Researcher: The target is the HigA family addiction module antidote protein from Alphaproteobacteria: MPRTRTHPGEVLREEFMKPLNLSANALALALRVPATRIGDIIRTEKPRAVTADTAIRLARYFGTSPEFWLNLQSAYDLSCTLADRGAAIERDVRPRKEVAA

The starting antibody Fv, numbered sequentially along each chain, is: VH: QVQLVESGGGLIQPGGSLRLSCAVSGFTFSKYRMTWVRQAPGKGLEWVSVIWRLGVELYADSVVGRFTISRDNSKNTLYLQMNSLRAEDTAVYYCASYELTARSFGSISYWGQGTLVTVSS VL: DIQMTQSPSTLSASVGDRVTITCRASQSITNFLAWYQQKPGKAPKLLIYDTSKLKSGVPSRFSGSGSGTEFTLTISSLQPDDFATYYCQQANFEGIATFGQGTKVDIK

Backbone model:
Amino acid sequence: MPRTRTHPGEVLREEFMKPLNLSANALALALRVPATRIGDIIRTEKPRAVTADTAIRLARYFGTSPEFWLNLQSAYDLSCTLADRGAAIERDVRPRKEVAA
Amino acid sequence: QVQLVESGGGLIQPGGSLRLSCAVSGFTFSKYRMTWVRQAPGKGLEWVSVIWRLGVELYADSVVGRFTISRDNSKNTLYLQMNSLRAEDTAVYYCASYELTARSFGSISYWGQGTLVTVSS
Amino acid sequence: DIQMTQSPSTLSASVGDRVTITCRASQSITNFLAWYQQKPGKAPKLLIYDTSKLKSGVPSRFSGSGSGTEFTLTISSLQPDDFATYYCQQANFEGIATFGQGTKVDIK
């Protein structure tokens, strides 16, 4: 089974907020979003997805690109789906056959 | 004392491969973002790649798809696998680490002495 | 992508002179700017981070200023030890680093 990738909320918590001693409330105020949005994104259980809106706000605040956050989210979603359903999909969906040119 | 010691440089033909290593001591390696910066002879500094504590990897456009950064936290070692080498990859390659403090986050505080890679026919 | 342009490319100055090096970013980088000194045959050394903060152990004759797209490194009274090439760097939390092309300071 492929390993699940790191959720962008874990990256936000561990690589940005902790080193800066930045609380969820303080970040939410800076981003002009509800504190519960940040809390839900960074929690360890059932983390909330980073949307385009949140990605743009994070990018502005931290000096990243918005794509940085969205690519992390996409990699996480793909890895989770492969772990949960990958074997079933491989069993149920056959590759299209191609005749070598 | 903090030390970053690069090795693995040398002369290689175009299309060849090399693996650079950087042995790190004097700080808790697993807590730092690590980077490679190169400098062609007589030229300026060019960022190559970074690897984060959690394993996120970023690459300069000039090397993406050809170079792979990795780390082994149990050996305190940073790696750069360089494939499909070109003459324009000729440079001194520096191993370096980012500063951890909030004020200097994104600046590069510790540098090795570099290892020379020469790509020539 | 952000480009960092330094001026001048080289300069000559006498000991005791005030030296100013300019760095221009192609887009605003707010205060995410660092300065490095590199002597021949040596690795670069961080001088200034966050535009104006001196790294520990750096002499107080070095100072940085600016914001947005325009930044300066100033050496208030040039010393013989300041013979080097200086680089600005756009810093960010992703760890993508973009360097200026460098400014060589020759001391007479």

Modeller: All structures and outcomes here are computed, and none has been measured experimentally.

Researcher: VH Trp52, in CDR-H2, packs against target Val11, Glu15, Phe16 and Phe68. Does VH W52F make the predicted binding weaker?

Modeller: No, much stronger, so it becomes the running best. Phe52 gives up only target Phe16. VH Arg53 loses its salt bridges, but VH Phe105 reaches target Leu20, and VL Phe32 reaches target Phe62 and Gly63. The smaller ring may let neighbouring loops settle closer.

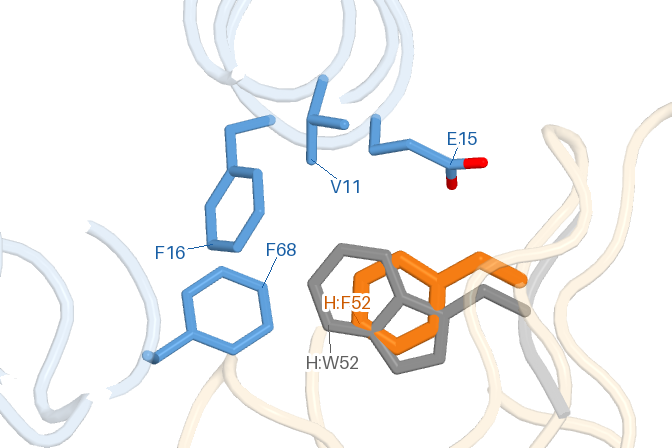
VH W52F beside target Val11, Glu15, Phe16 and Phe68, with the old side chain gray, the new orange and the target blue. Throughout, dashed lines are the polar contacts of just the one model drawn; the text follows the consensus of the predictions, so the two can differ.

Researcher: VL Phe32 in CDR-L1 touches target Phe62 and Gly63, and VL Phe93 in CDR-L3 touches target Phe16, Leu20 and Phe62. Is VL F32Y/F93G predicted to outperform the running best?

Modeller: It is, and both edits carry forward. Tyr32 makes no lasting contact, while Gly93 forms backbone-to-backbone hydrogen bonds with target Phe62 and Gly63. Removing the ring may let the backbones meet, though neither edit can be credited alone.

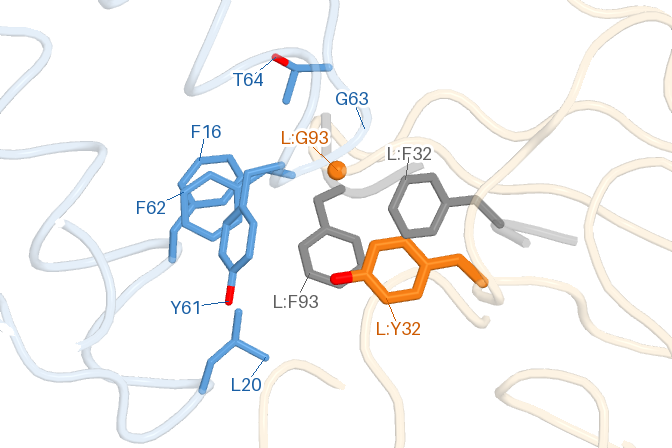
VL F32Y/F93G near target Phe16, Leu20, Phe62 and Gly63.

Researcher: VH Leu54 lies against target Glu10, Val11, Glu14 and Glu15, and VH Leu100 in CDR-H3 against target Pro19. Is VH L54Y/L100I beneficial in the predictions?

Modeller: No, it is very detrimental. The binder shifts, Tyr54 only grazes the glutamates, and Ile100 has no stable contact. Tyrosine may fit poorly against this helix, but either edit could be responsible.

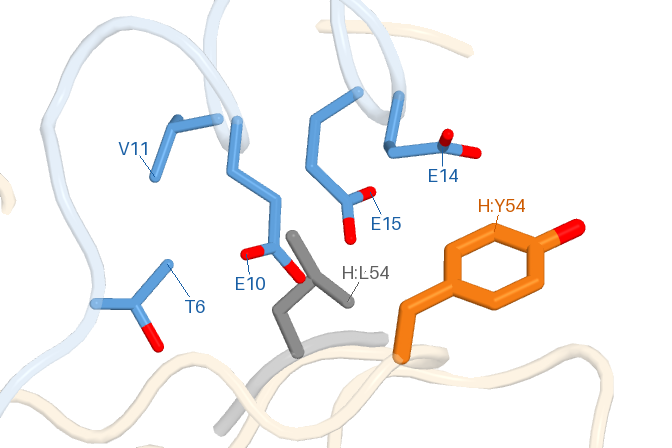
VH L54Y near target Glu10, Val11, Glu14 and Glu15.

Researcher: VH Phe52 now touches target Glu15 and Phe68. Does VH F52W improve predicted binding?

Modeller: No, it is a large regression. Tryptophan regains target Val11 and Phe16, but VH Val56 loses target Leu72, and VH Arg33 loses its hydrogen bond to the target Glu15 backbone. The larger ring probably displaces its neighbours.

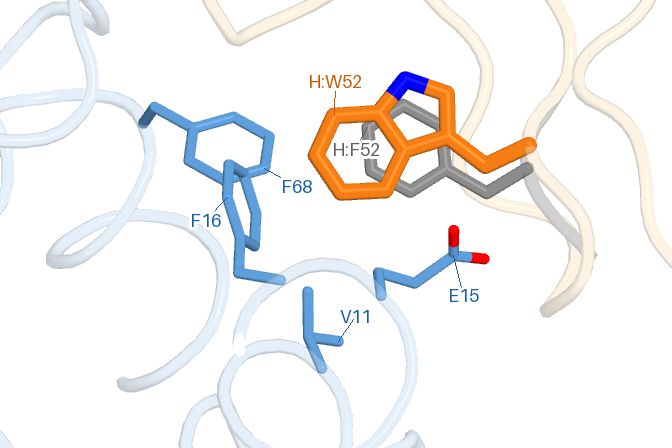
VH F52W beside target Val11, Glu15, Phe16 and Phe68.

Researcher: VH Arg33 in CDR-H1 has that hydrogen bond and a salt bridge with target Glu15, while VH Leu100 touches target Pro19. What does VH R33F/L100K do?

Modeller: Predicted binding becomes much weaker. Lys100 still touches the proline, but Phe33 merely rests against the glutamate. Losing the charge pair is a plausible cause, though the edits are not separated.

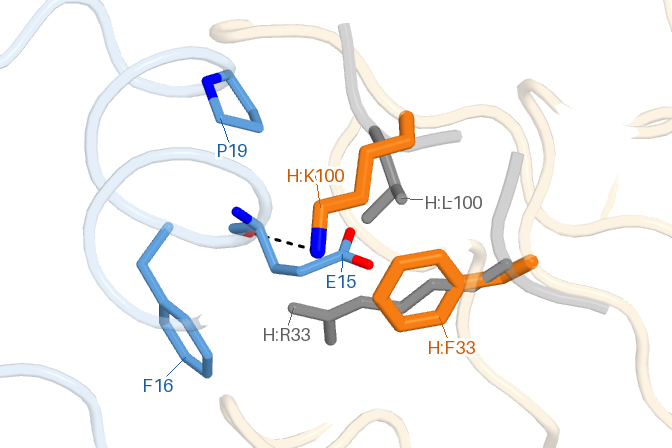
VH R33F/L100K near target Glu15, Phe16 and Pro19.

Researcher: Besides packing, VH Leu54 hydrogen-bonds through its backbone to target Glu15, and VL Gly93 bonds to the backbone of target Phe62 and Gly63. Does VH L54P/VL G93D loosen the modelled grip?

Modeller: Yes, greatly, and no reliable binding arrangement emerges. Proline has no backbone NH to donate, and aspartate brings charge toward a hydrophobic patch. Either might explain it.

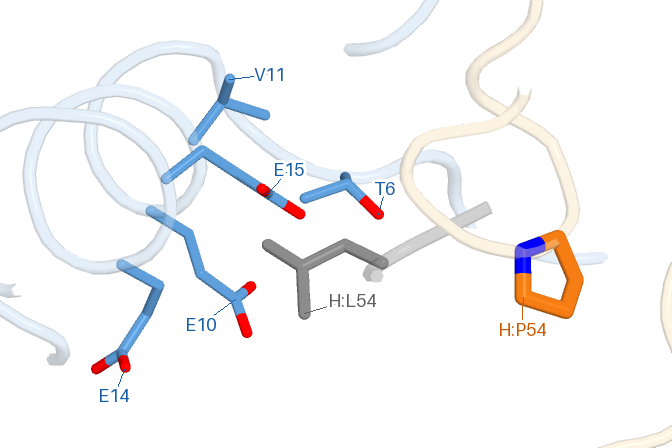
VH L54P laid onto the earlier design's pose, near target Glu10, Glu14 and Glu15.

Researcher: Does VL G93M alone, replacing that backbone-bonded glycine, outperform the running best?

Modeller: No, the predictions are on par, so glycine stays. Met93 packs against target Phe16, Leu20 and Phe62 in place of the backbone bonds. Hydrophobic packing seems to compensate for them.

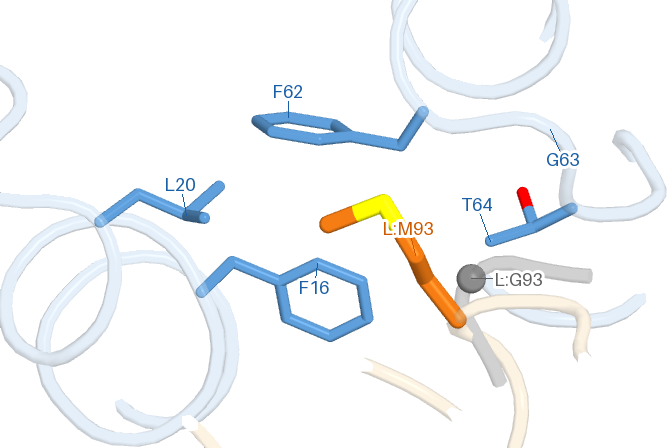
VL G93M beside target Phe16, Leu20 and Phe62.

Researcher: VH Val56 in CDR-H2 rests on target Leu72. Is VH V56F beneficial?

Modeller: No, it is predicted to be detrimental. Phe56 touches both target Leu72 and Phe68, but VH Leu54 stops packing against target Glu15. The added bulk may disturb the loop.

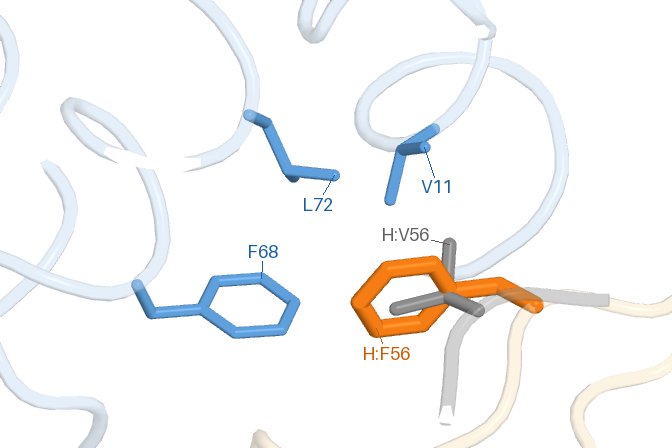
VH V56F near target Val11, Phe68 and Leu72.

Researcher: VH Arg53 hydrogen-bonds to target Glu15 and the Glu14 backbone, next to VH Leu54 on the same helix. Is VH R53S/L54F an improvement?

Modeller: No, a large predicted regression. Ser53 bonds to target Glu15 but loses Glu14, and Phe54 keeps leucine's contacts except target Val11. Removing a positive charge beside these glutamates may hurt, as may the bulkier ring.

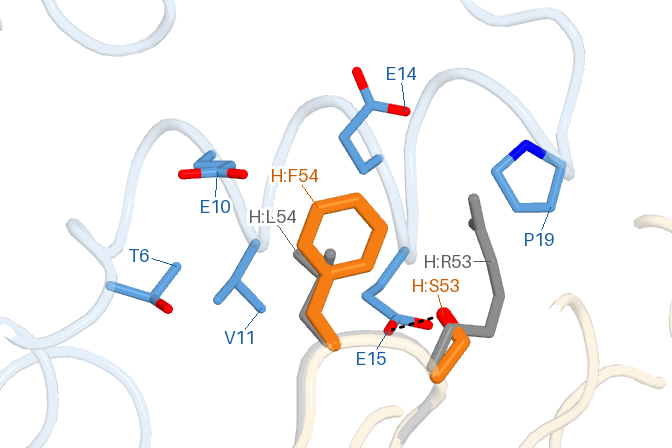
VH R53S/L54F near target Glu10, Glu14 and Glu15.

Researcher: VH Phe105 in CDR-H3 touches target Phe16 and Leu20, and VH Leu54 covers target Glu10, Val11, Glu14 and Glu15. What follows from VH L54A/F105L?

Modeller: Much weaker predicted binding. Leu105 keeps its partners and adds target Pro19. Ala54 makes backbone hydrogen bonds to target Thr6 and Glu15 but packs only against Glu10. Reduced coverage of the helix is a possible cause, without clearing F105L.

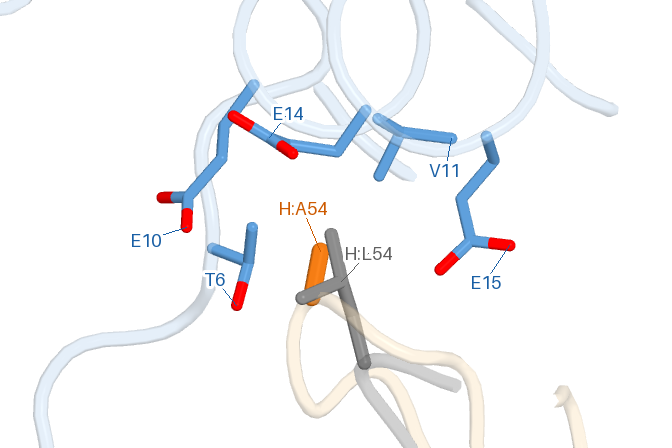
VH L54A near target Thr6, Glu10 and Glu15.

Researcher: Does VH V56W, replacing the valine on target Leu72, weaken the modelled binding?

Modeller: Yes. Trp56 keeps that contact, but VH Arg33 loses its salt bridge, VH Phe52 loses target Phe68, and VH Leu54 loses target Glu10. Crowding seems likely, and new contacts from VL Tyr32 do not make up for it.

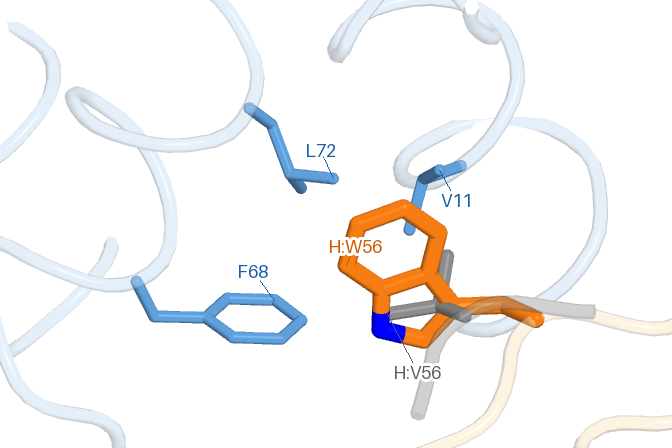
VH V56W near target Val11, Phe68 and Leu72.

Researcher: With serine facing target Leu72 instead of valine, does VH V56S outperform the running best?

Modeller: No, it is predicted to fall far short, with no dependable placement on the target. Since aromatics also fare worse here, the position appears to need a compact hydrophobic side chain.

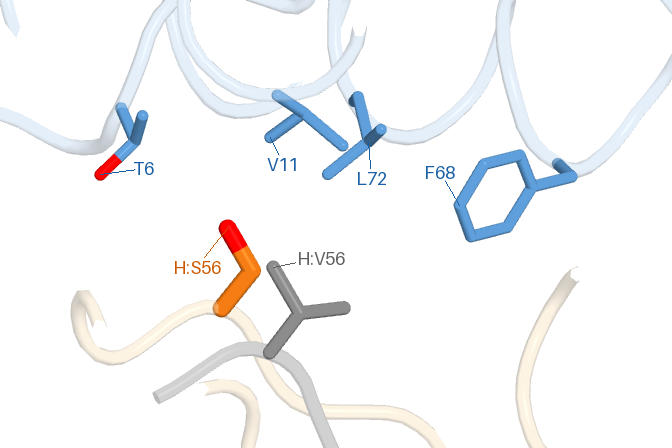
VH V56S near target Val11, Phe68 and Leu72.

Researcher: VH Thr101 in CDR-H3 only brushes target Pro19. Is VH T101I beneficial?

Modeller: Yes, it is predicted to help and becomes the running best. Ile101 packs against target Phe16 and Pro19, VH Phe105 gains target Phe62, and VL Glu94 adds a hydrogen bond to target Ser65. VH Arg33 gives up its bond to the target backbone. Replacing a hydroxyl with hydrocarbon probably suits this nonpolar patch.

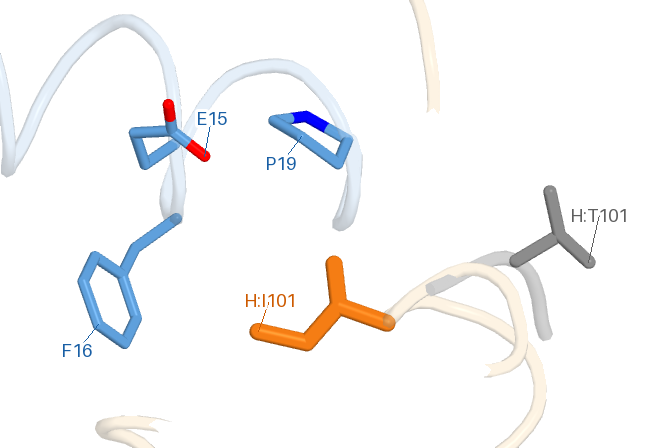
VH T101I near target Glu15, Phe16 and Pro19, with the old binder laid onto the new pose.

Researcher: VH Phe105 now sits against target Leu20 and Phe62. Is VH F105Y an improvement?

Modeller: Predicted binding is neither better nor worse, so phenylalanine stays. Tyr105 still packs against target Phe62 and bonds to its backbone, but loses Leu20. The gain and loss seem to cancel.

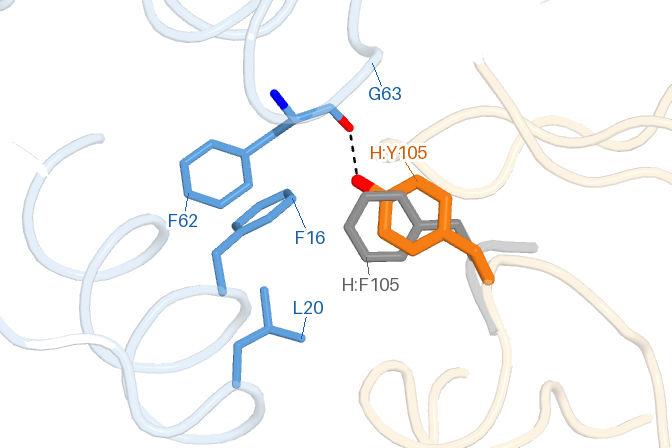
VH F105Y near target Phe16, Leu20 and Phe62.

Researcher: VH Leu54 now packs against target Glu10, Glu14 and Glu15, and VH Val56 against target Leu72. What does VH L54V/V56G do?

Modeller: Predicted binding becomes much weaker. Val54 keeps its backbone bond but packs only against target Glu14, and Gly56 just skims target Thr6. The lost packing probably outweighs a new salt bridge between VH Glu57 and target Arg5.

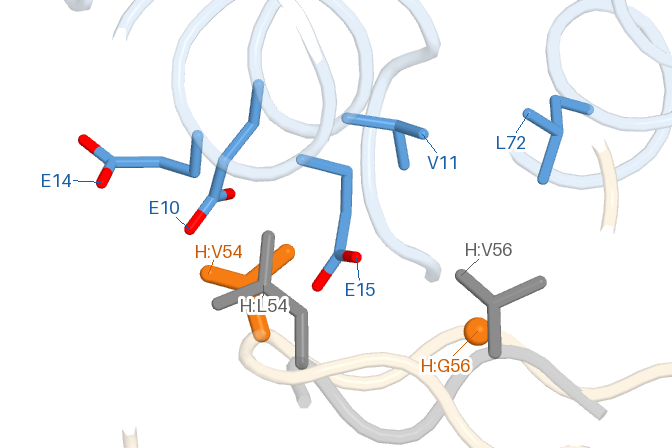
VH L54V/V56G near target Glu10, Glu14, Glu15 and Leu72.

Researcher: Which design is best overall?

Modeller: The one with VH W52F/T101I and VL F32Y/F93G, which has a confidently modelled interface and is predicted to bind far better than the start: VH: QVQLVESGGGLIQPGGSLRLSCAVSGFTFSKYRMTWVRQAPGKGLEWVSVIFRLGVELYADSVVGRFTISRDNSKNTLYLQMNSLRAEDTAVYYCASYELIARSFGSISYWGQGTLVTVSS VL: DIQMTQSPSTLSASVGDRVTITCRASQSITNYLAWYQQKPGKAPKLLIYDTSKLKSGVPSRFSGSGSGTEFTLTISSLQPDDFATYYCQQANGEGIATFGQGTKVDIK

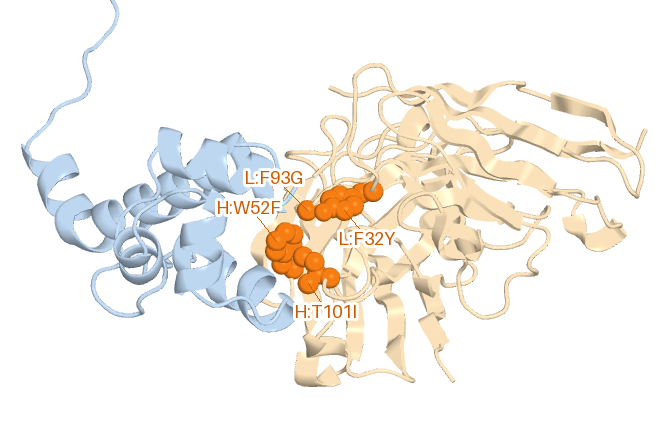
The final complex, with the target pale blue, the binder pale orange and side chains that differ from the start as orange spheres.

Researcher: What does this target want from a binder?

Modeller: Along the target helix bearing Glu10, Glu14 and Glu15, the predictions favor keeping VH Arg33 for its salt bridge, VH Arg53 for hydrogen bonds and VH Leu54 for packing and a backbone bond. These are only changed in paired edits, so their individual importance is uncertain.

On the hydrophobic surface, they favor closely fitted side chains: VH Phe52 against target Phe68, VH Val56 against target Leu72, and VH Ile101 against target Phe16 and Pro19. Near target Phe62, VH 105 accepts phenylalanine or tyrosine, and VL 93 accepts glycine for backbone bonding or methionine for packing. VL Glu94 supplies hydrogen bonds to target Ser65.

They disfavor tryptophan at VH 52 and aromatics or serine at VH 56. In CDR-H2, a larger side chain can touch more of the target and still weaken predicted binding.